User: The target is thioredoxin from Gemella: MREITDKEFFELSKTDSVKVFDFWAPWCGPCRMLAPVLEEVAGEFSNIEFYKVNVDENQEAAGEFGIMSIPTLLIMKNGEVLEEKTGYQPKEALVELLSKF
The starting nanobody, numbered sequentially, is: QVQLQESGGGLVQAGGSLRLSCAASERTSSIDNMGWFRQGPGKEREFAAAIILSDGFTYYADSVKGRFTISRDNDKNTVYLQMNSLKPDDTAVYYCAAIVITSVDSNGGLKFKTYWGQGTQVTVSS

This is the structural model for those sequences.
Amino acid sequence: MREITDKEFFELSKTDSVKVFDFWAPWCGPCRMLAPVLEEVAGEFSNIEFYKVNVDENQEAAGEFGIMSIPTLLIMKNGEVLEEKTGYQPKEALVELLSKF
Amino acid sequence: QVQLQESGGGLVQAGGSLRLSCAASERTSSIDNMGWFRQGPGKEREFAAAIILSDGFTYYADSVKGRFTISRDNDKNTVYLQMNSLKPDDTAVYYCAAIVITSVDSNGGLKFKTYWGQGTQVTVSS
Repeated sequence: MREITDKEFFELSKTDSVKVFDFWAPWCGPCRMLAPVLEEVAGEFSNIEFYKVNVDENQEAAGEFGIMSIPTLLIMKNGEVLEEKTGYQPKEALVELLSKF
Repeated sequence: QVQLQESGGGLVQAGGSLRLSCAASERTSSIDNMGWFRQGPGKEREFAAAIILSDGFTYYADSVKGRFTISRDNDKNTVYLQMNSLKPDDTAVYYCAAIVITSVDSNGGLKFKTYWGQGTQVTVSS
């Protein structure tokens, strides 16, 4: 999954395709648990783009969207948040969620 | 509820060493990782060091890498921060933090909460 900056996040989140943004930090144990699950899920949804935002290095996007805990997934299209999920989710739950889009 | 008790802070001359300890109030397998954050005078709280309790993986902020070492005891309820080669810029209140699993749903989803200690002052004089 591609790691992006705040600038890239604000550009990509406004595009017309469905995108998943993983707000994470290297020190975050739960984020390490989620990462391999997201890689598997990304391989099943060719119509959905997956990105990571490191909140220690990029604080503007997290602040703008009120991200107060990590990991947090923002699912976005056309500048709007379609879904927000905090914490760990197993593969089956994420596939079910993303199948709606 | 997890309560965190820090100890080991104090006054030390530049170039010196201190060892901080953080004990969780109860032994629990629900603690996922523990770490240290710090807040210097007039600054935002910043990450310093963390350890993942399941496998011992460690991560450090660039500003402390090579000088600070985080470790844990055998029961994984106490973590230590060994601080060597201390500089005046290391002067801060050091906070212990723990990320704890608070719920597990029937699909295997996990919720987490971060618990914070009250902090311990480290002052490094020149």

Advisor: Every structure and binding outcome here comes from computation, not measurement.

User: What does the swap F112L in the binder's CDR3 do?

Advisor: Computed binding goes down sharply, so the starting design remains the incumbent. F112 rests against target P30, G87 and Y88, whereas the leucine variant cannot be placed reliably. This patch may need a broad, flat ring.

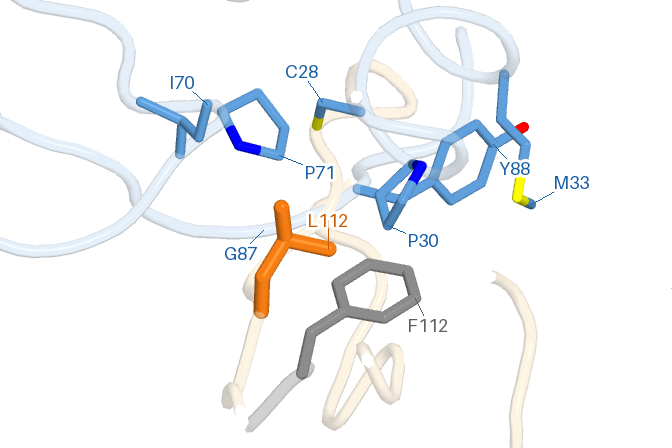
F112L overlaid on the earlier pose, with the old side chain gray, the new orange, and target residues including P30, G87 and Y88 blue. Only one of the repeated predictions is pictured each time, with dashes for its possible hydrogen bonds; only those that persist from model to model count as bonds in the text.

User: And L110Y, in the same loop?

Advisor: Predicted binding is essentially unchanged, and leucine stays. L110 touches target M33 and Y88, with a backbone hydrogen bond to Y88. The tyrosine variant docks differently, meeting target W27, C28 and P30 and pairing its backbone with I70.

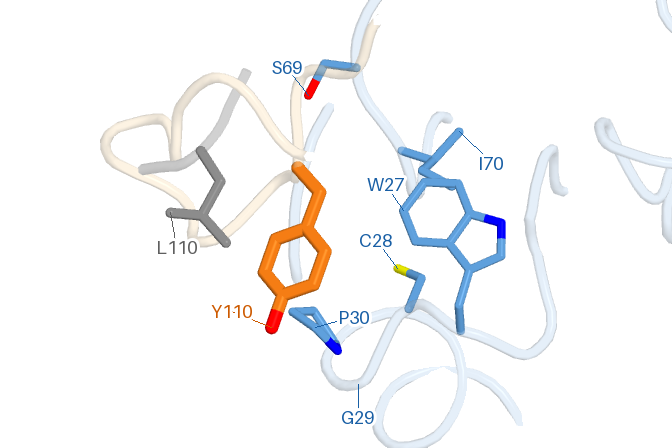
L110Y near target W27, P30 and I70, with the old binder overlaid on the new pose.

User: What about I52F in CDR2?

Advisor: It is predicted to improve binding and joins the incumbent. Isoleucine contacts only target R32, while phenylalanine also reaches W27, C28 and G29. The ring's wider coverage apparently outweighs a lost contact between binder D32 and target P30.

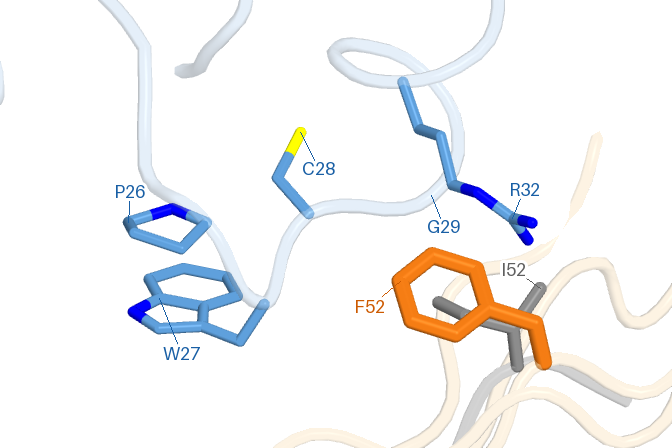
I52F beside target W27, C28, G29 and R32.

User: How does F57Y, also in CDR2, fare?

Advisor: It scores about level with the incumbent and is not kept. Either ring lies against target R32, and the added hydroxyl finds no evident partner.

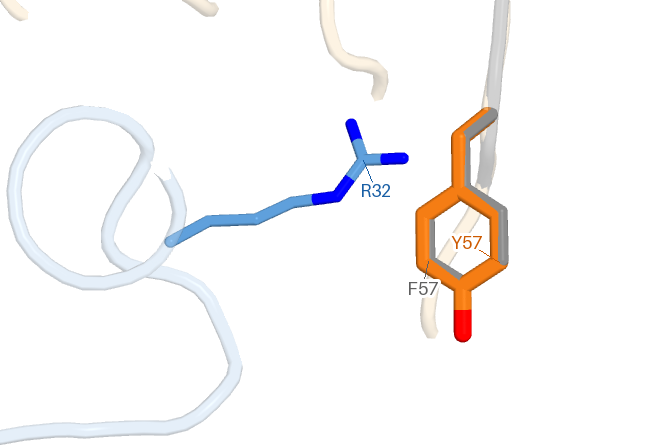
F57Y beside target R32.

User: The next step is F112S.

Advisor: The calculation strongly disfavors it. Serine only grazes target P30 and I70, giving up the ring's packing. Binder K111 also loses its hydrogen bonds to target T86, and binder Y59 its contact with target W27, though binder I99 gains one with target C28. The phenylalanine probably helps seat its neighbors.

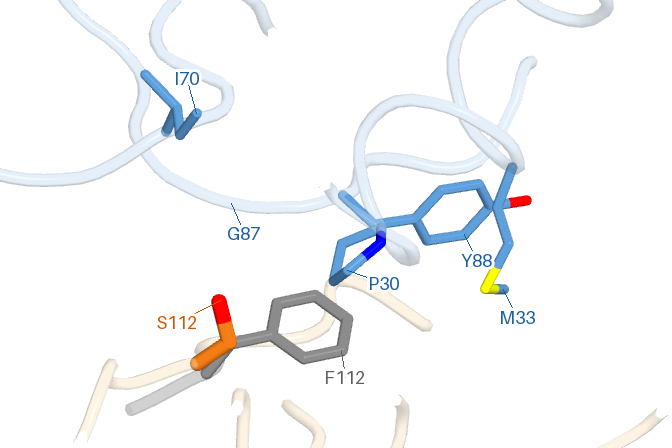
F112S among target P30, I70, G87 and Y88.

User: What happens with F52L?

Advisor: It scores far below the incumbent. The pose shifts, and leucine merely brushes target S69 and I70 instead of covering W27 through G29 and R32. Binder D32 and N33 lose their links to target G29, and binder D55 its salt bridge to target R32. Since the original isoleucine supports that bridge, shape seems to matter beyond hydrophobicity.

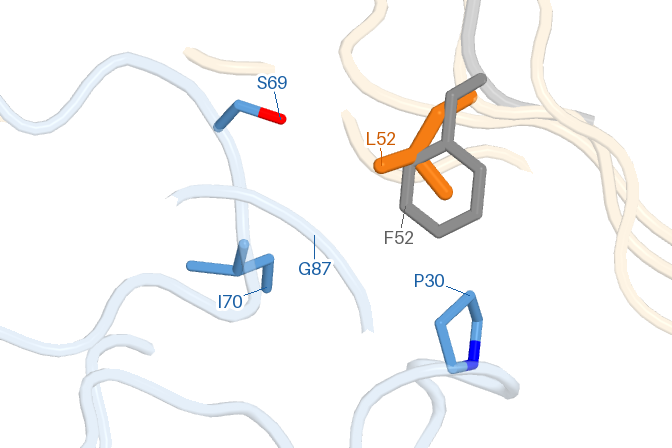
F52L near target S69 and I70, with the old binder overlaid on the new pose.

User: And I99W in CDR3?

Advisor: This swap is predicted to diminish binding. I99 sits against target W27 and P30. Tryptophan keeps the W27 contact and hydrogen-bonds to target D56, but in a different pose, suggesting that the original arrangement cannot hold its bulk.

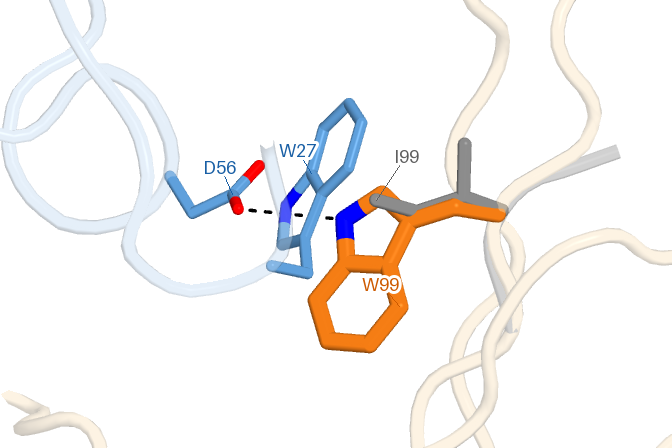
I99W near target W27 and D56, with the old binder overlaid on the new pose.

User: What does G108S do in that loop?

Advisor: Computed binding drops steeply. G108 makes only slight contact with target Y88 and P90, yet serine leaves no trustworthy complex. The loop may need glycine's small size or its unusual backbone angles.

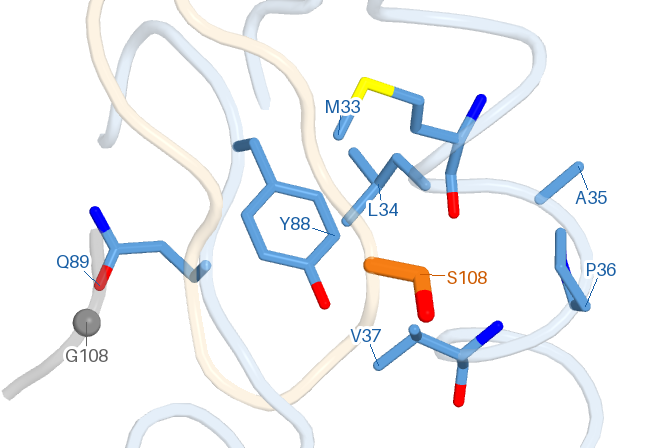
G108S overlaid on the earlier pose, near target M33, Y88 and Q89.

User: How about D32Y in CDR1?

Advisor: It is predicted to impair binding severely. Aspartate lies against target G29, while with tyrosine the docking becomes uncertain. The large ring may not fit against this target helix.

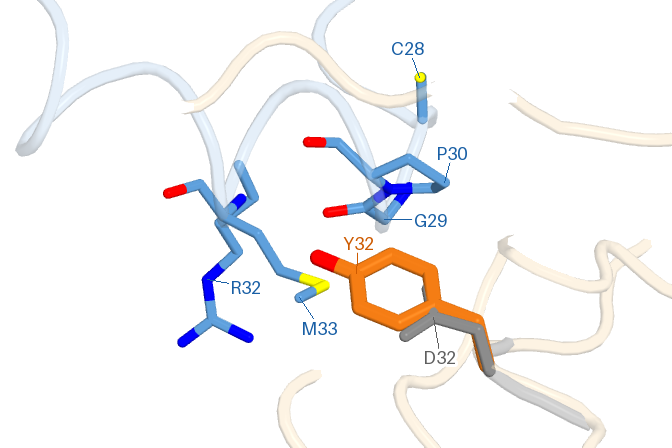
D32Y overlaid on the earlier pose, near target G29, P30 and M33.

User: And G109H, back in CDR3?

Advisor: This step is heavily disfavored by the calculation. G109 skims target Y88, Q89 and P90, and histidine yields no dependable pose. As at binder position 108, light contact need not mean spare room.

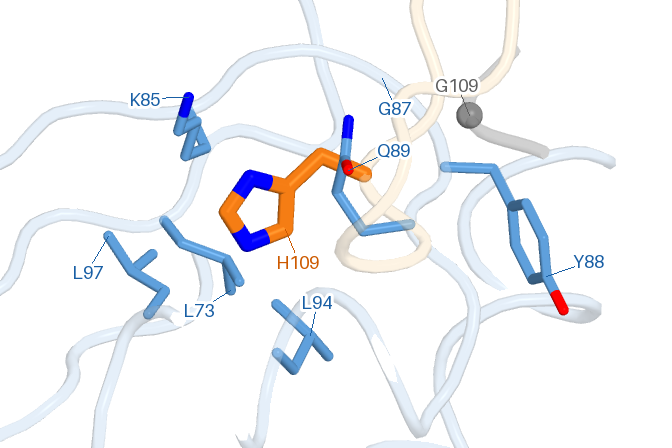
G109H overlaid on the earlier pose, near target G87, Y88 and Q89.

User: What comes of K111Q, further along CDR3?

Advisor: Computed binding goes up, and the swap is carried forward. Lysine and glutamine both hydrogen-bond to target T86, including its backbone, so the contacts do not explain the gain. A neutral amide may cost less to shield from water than a charge.

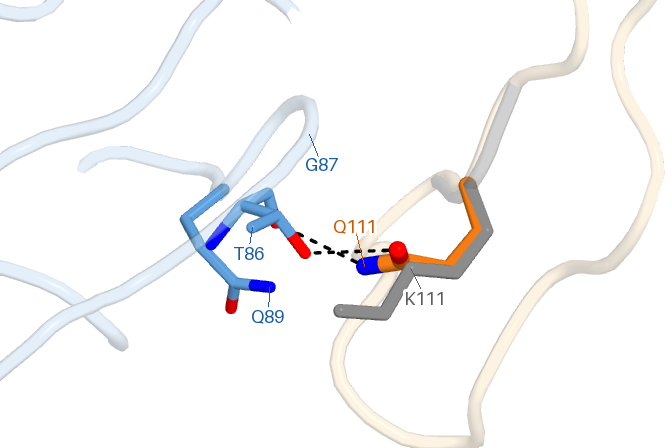
K111Q beside target T86, G87 and Q89.

User: What about D32V?

Advisor: It is predicted to boost binding greatly and enters the incumbent. Aspartate at this stage touches target G29 and P30. Valine keeps both and adds M33, while binder N33 now nestles against target G29. A compact hydrophobic side chain probably suits this nonpolar patch better than charged aspartate or bulky tyrosine.

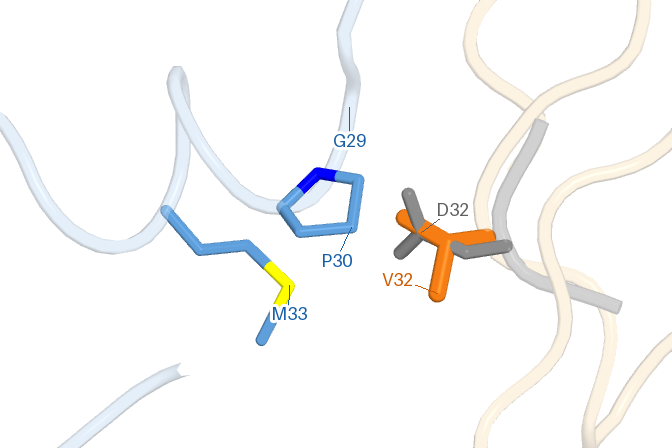
D32V beside target G29, P30 and M33.

User: How does F112W compare?

Advisor: It falls far below the incumbent in the calculation. Tryptophan retains target P30 and G87 but trades Y88 for I70 and P71. Binder Q111 loses its hydrogen bonds to target T86, and binder N33 its packing against target G29. With leucine and serine also disfavored, the site seems matched to phenylalanine's size and shape.

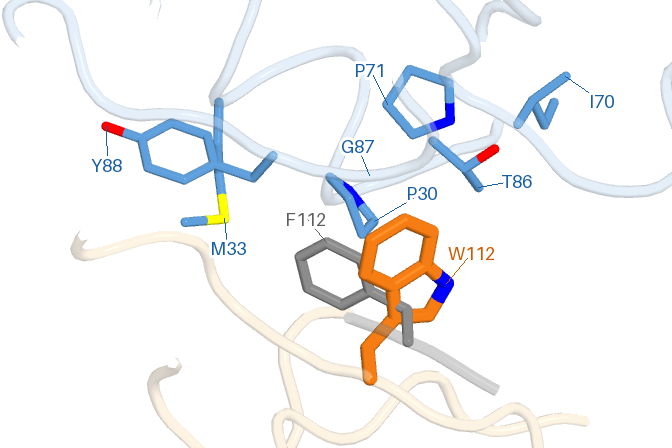
F112W among target P30, I70, P71, G87 and Y88.

User: And N107S in CDR3?

Advisor: Computed binding holds steady, and asparagine stays. N107 lightly touches target P90 and A93. Serine does likewise and also brushes Q89, consistent with a position on the rim of the interface.

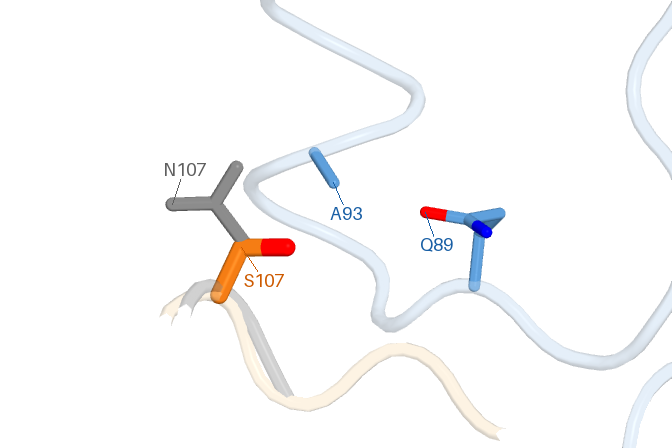
N107S near target Q89 and A93.

User: What about N107E?

Advisor: The calculation shows no clear preference, so the incumbent stands. Glutamate comes near the like-charged target E96, and binder Y59 loses contact with target W27, but neither change brings an evident penalty.

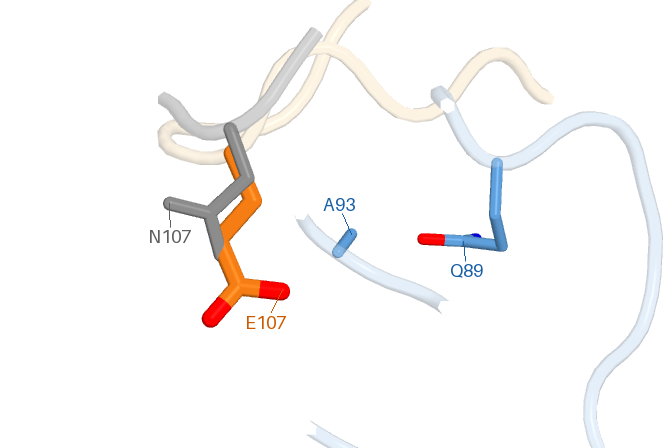
N107E near target Q89 and A93.

User: What does N33I in CDR1 do?

Advisor: Predicted binding goes down by a large margin. N33 hydrogen-bonds to the backbone of target W27 and G29 and rests against G29, whereas the isoleucine variant has no reliable placement. Its side chain cannot form those bonds, which likely explains the loss.

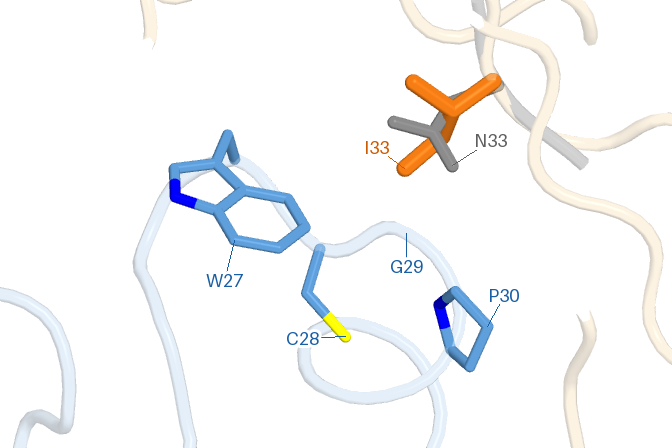
N33I overlaid on the earlier pose, near target W27, C28, G29 and P30.

User: Which design is best overall?

Advisor: I52F/K111Q/D32V scores far above the start, with a confidently predicted interface: QVQLQESGGGLVQAGGSLRLSCAASERTSSIVNMGWFRQGPGKEREFAAAIFLSDGFTYYADSVKGRFTISRDNDKNTVYLQMNSLKPDDTAVYYCAAIVITSVDSNGGLQFKTYWGQGTQVTVSS

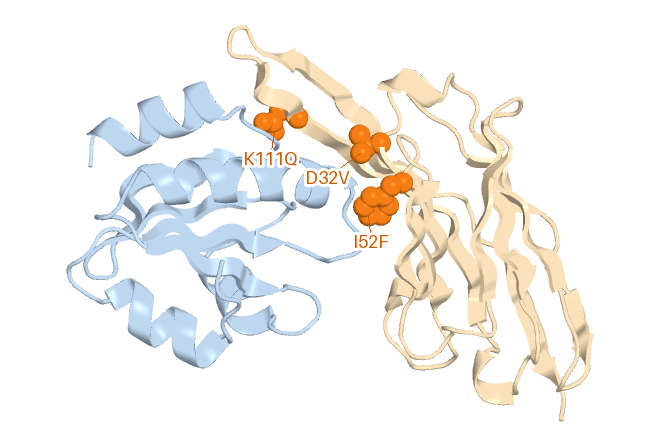
The final complex, with the target pale blue, the binder pale orange and the I52F/K111Q/D32V side chains as orange spheres.

User: What does this target want from a binder?

Advisor: The predictions favor close-fitting nonpolar cover for target W27 through M33. Binder F37, F47, A50, F52, Y59 and I99 surround target W27, with phenylalanine the best residue tried at 52. Binder position 32 prefers compact, hydrophobic valine, while 33 favors an amide that bonds to the target backbone. Target R32 takes a salt bridge from binder D55 and ring contacts from binder F52 and F57.

In CDR3, the predictions favor F112 spanning target P30, G87 and Y88, neutral Q111 bonding to target T86, and the L110 backbone pairing with target Y88.

They disfavor replacing binder N33, G108, G109 or F112, putting leucine at 52, or adding large rings at 32 or 99. The swaps tried at binder positions 57, 107 and 110 offer no predicted gain.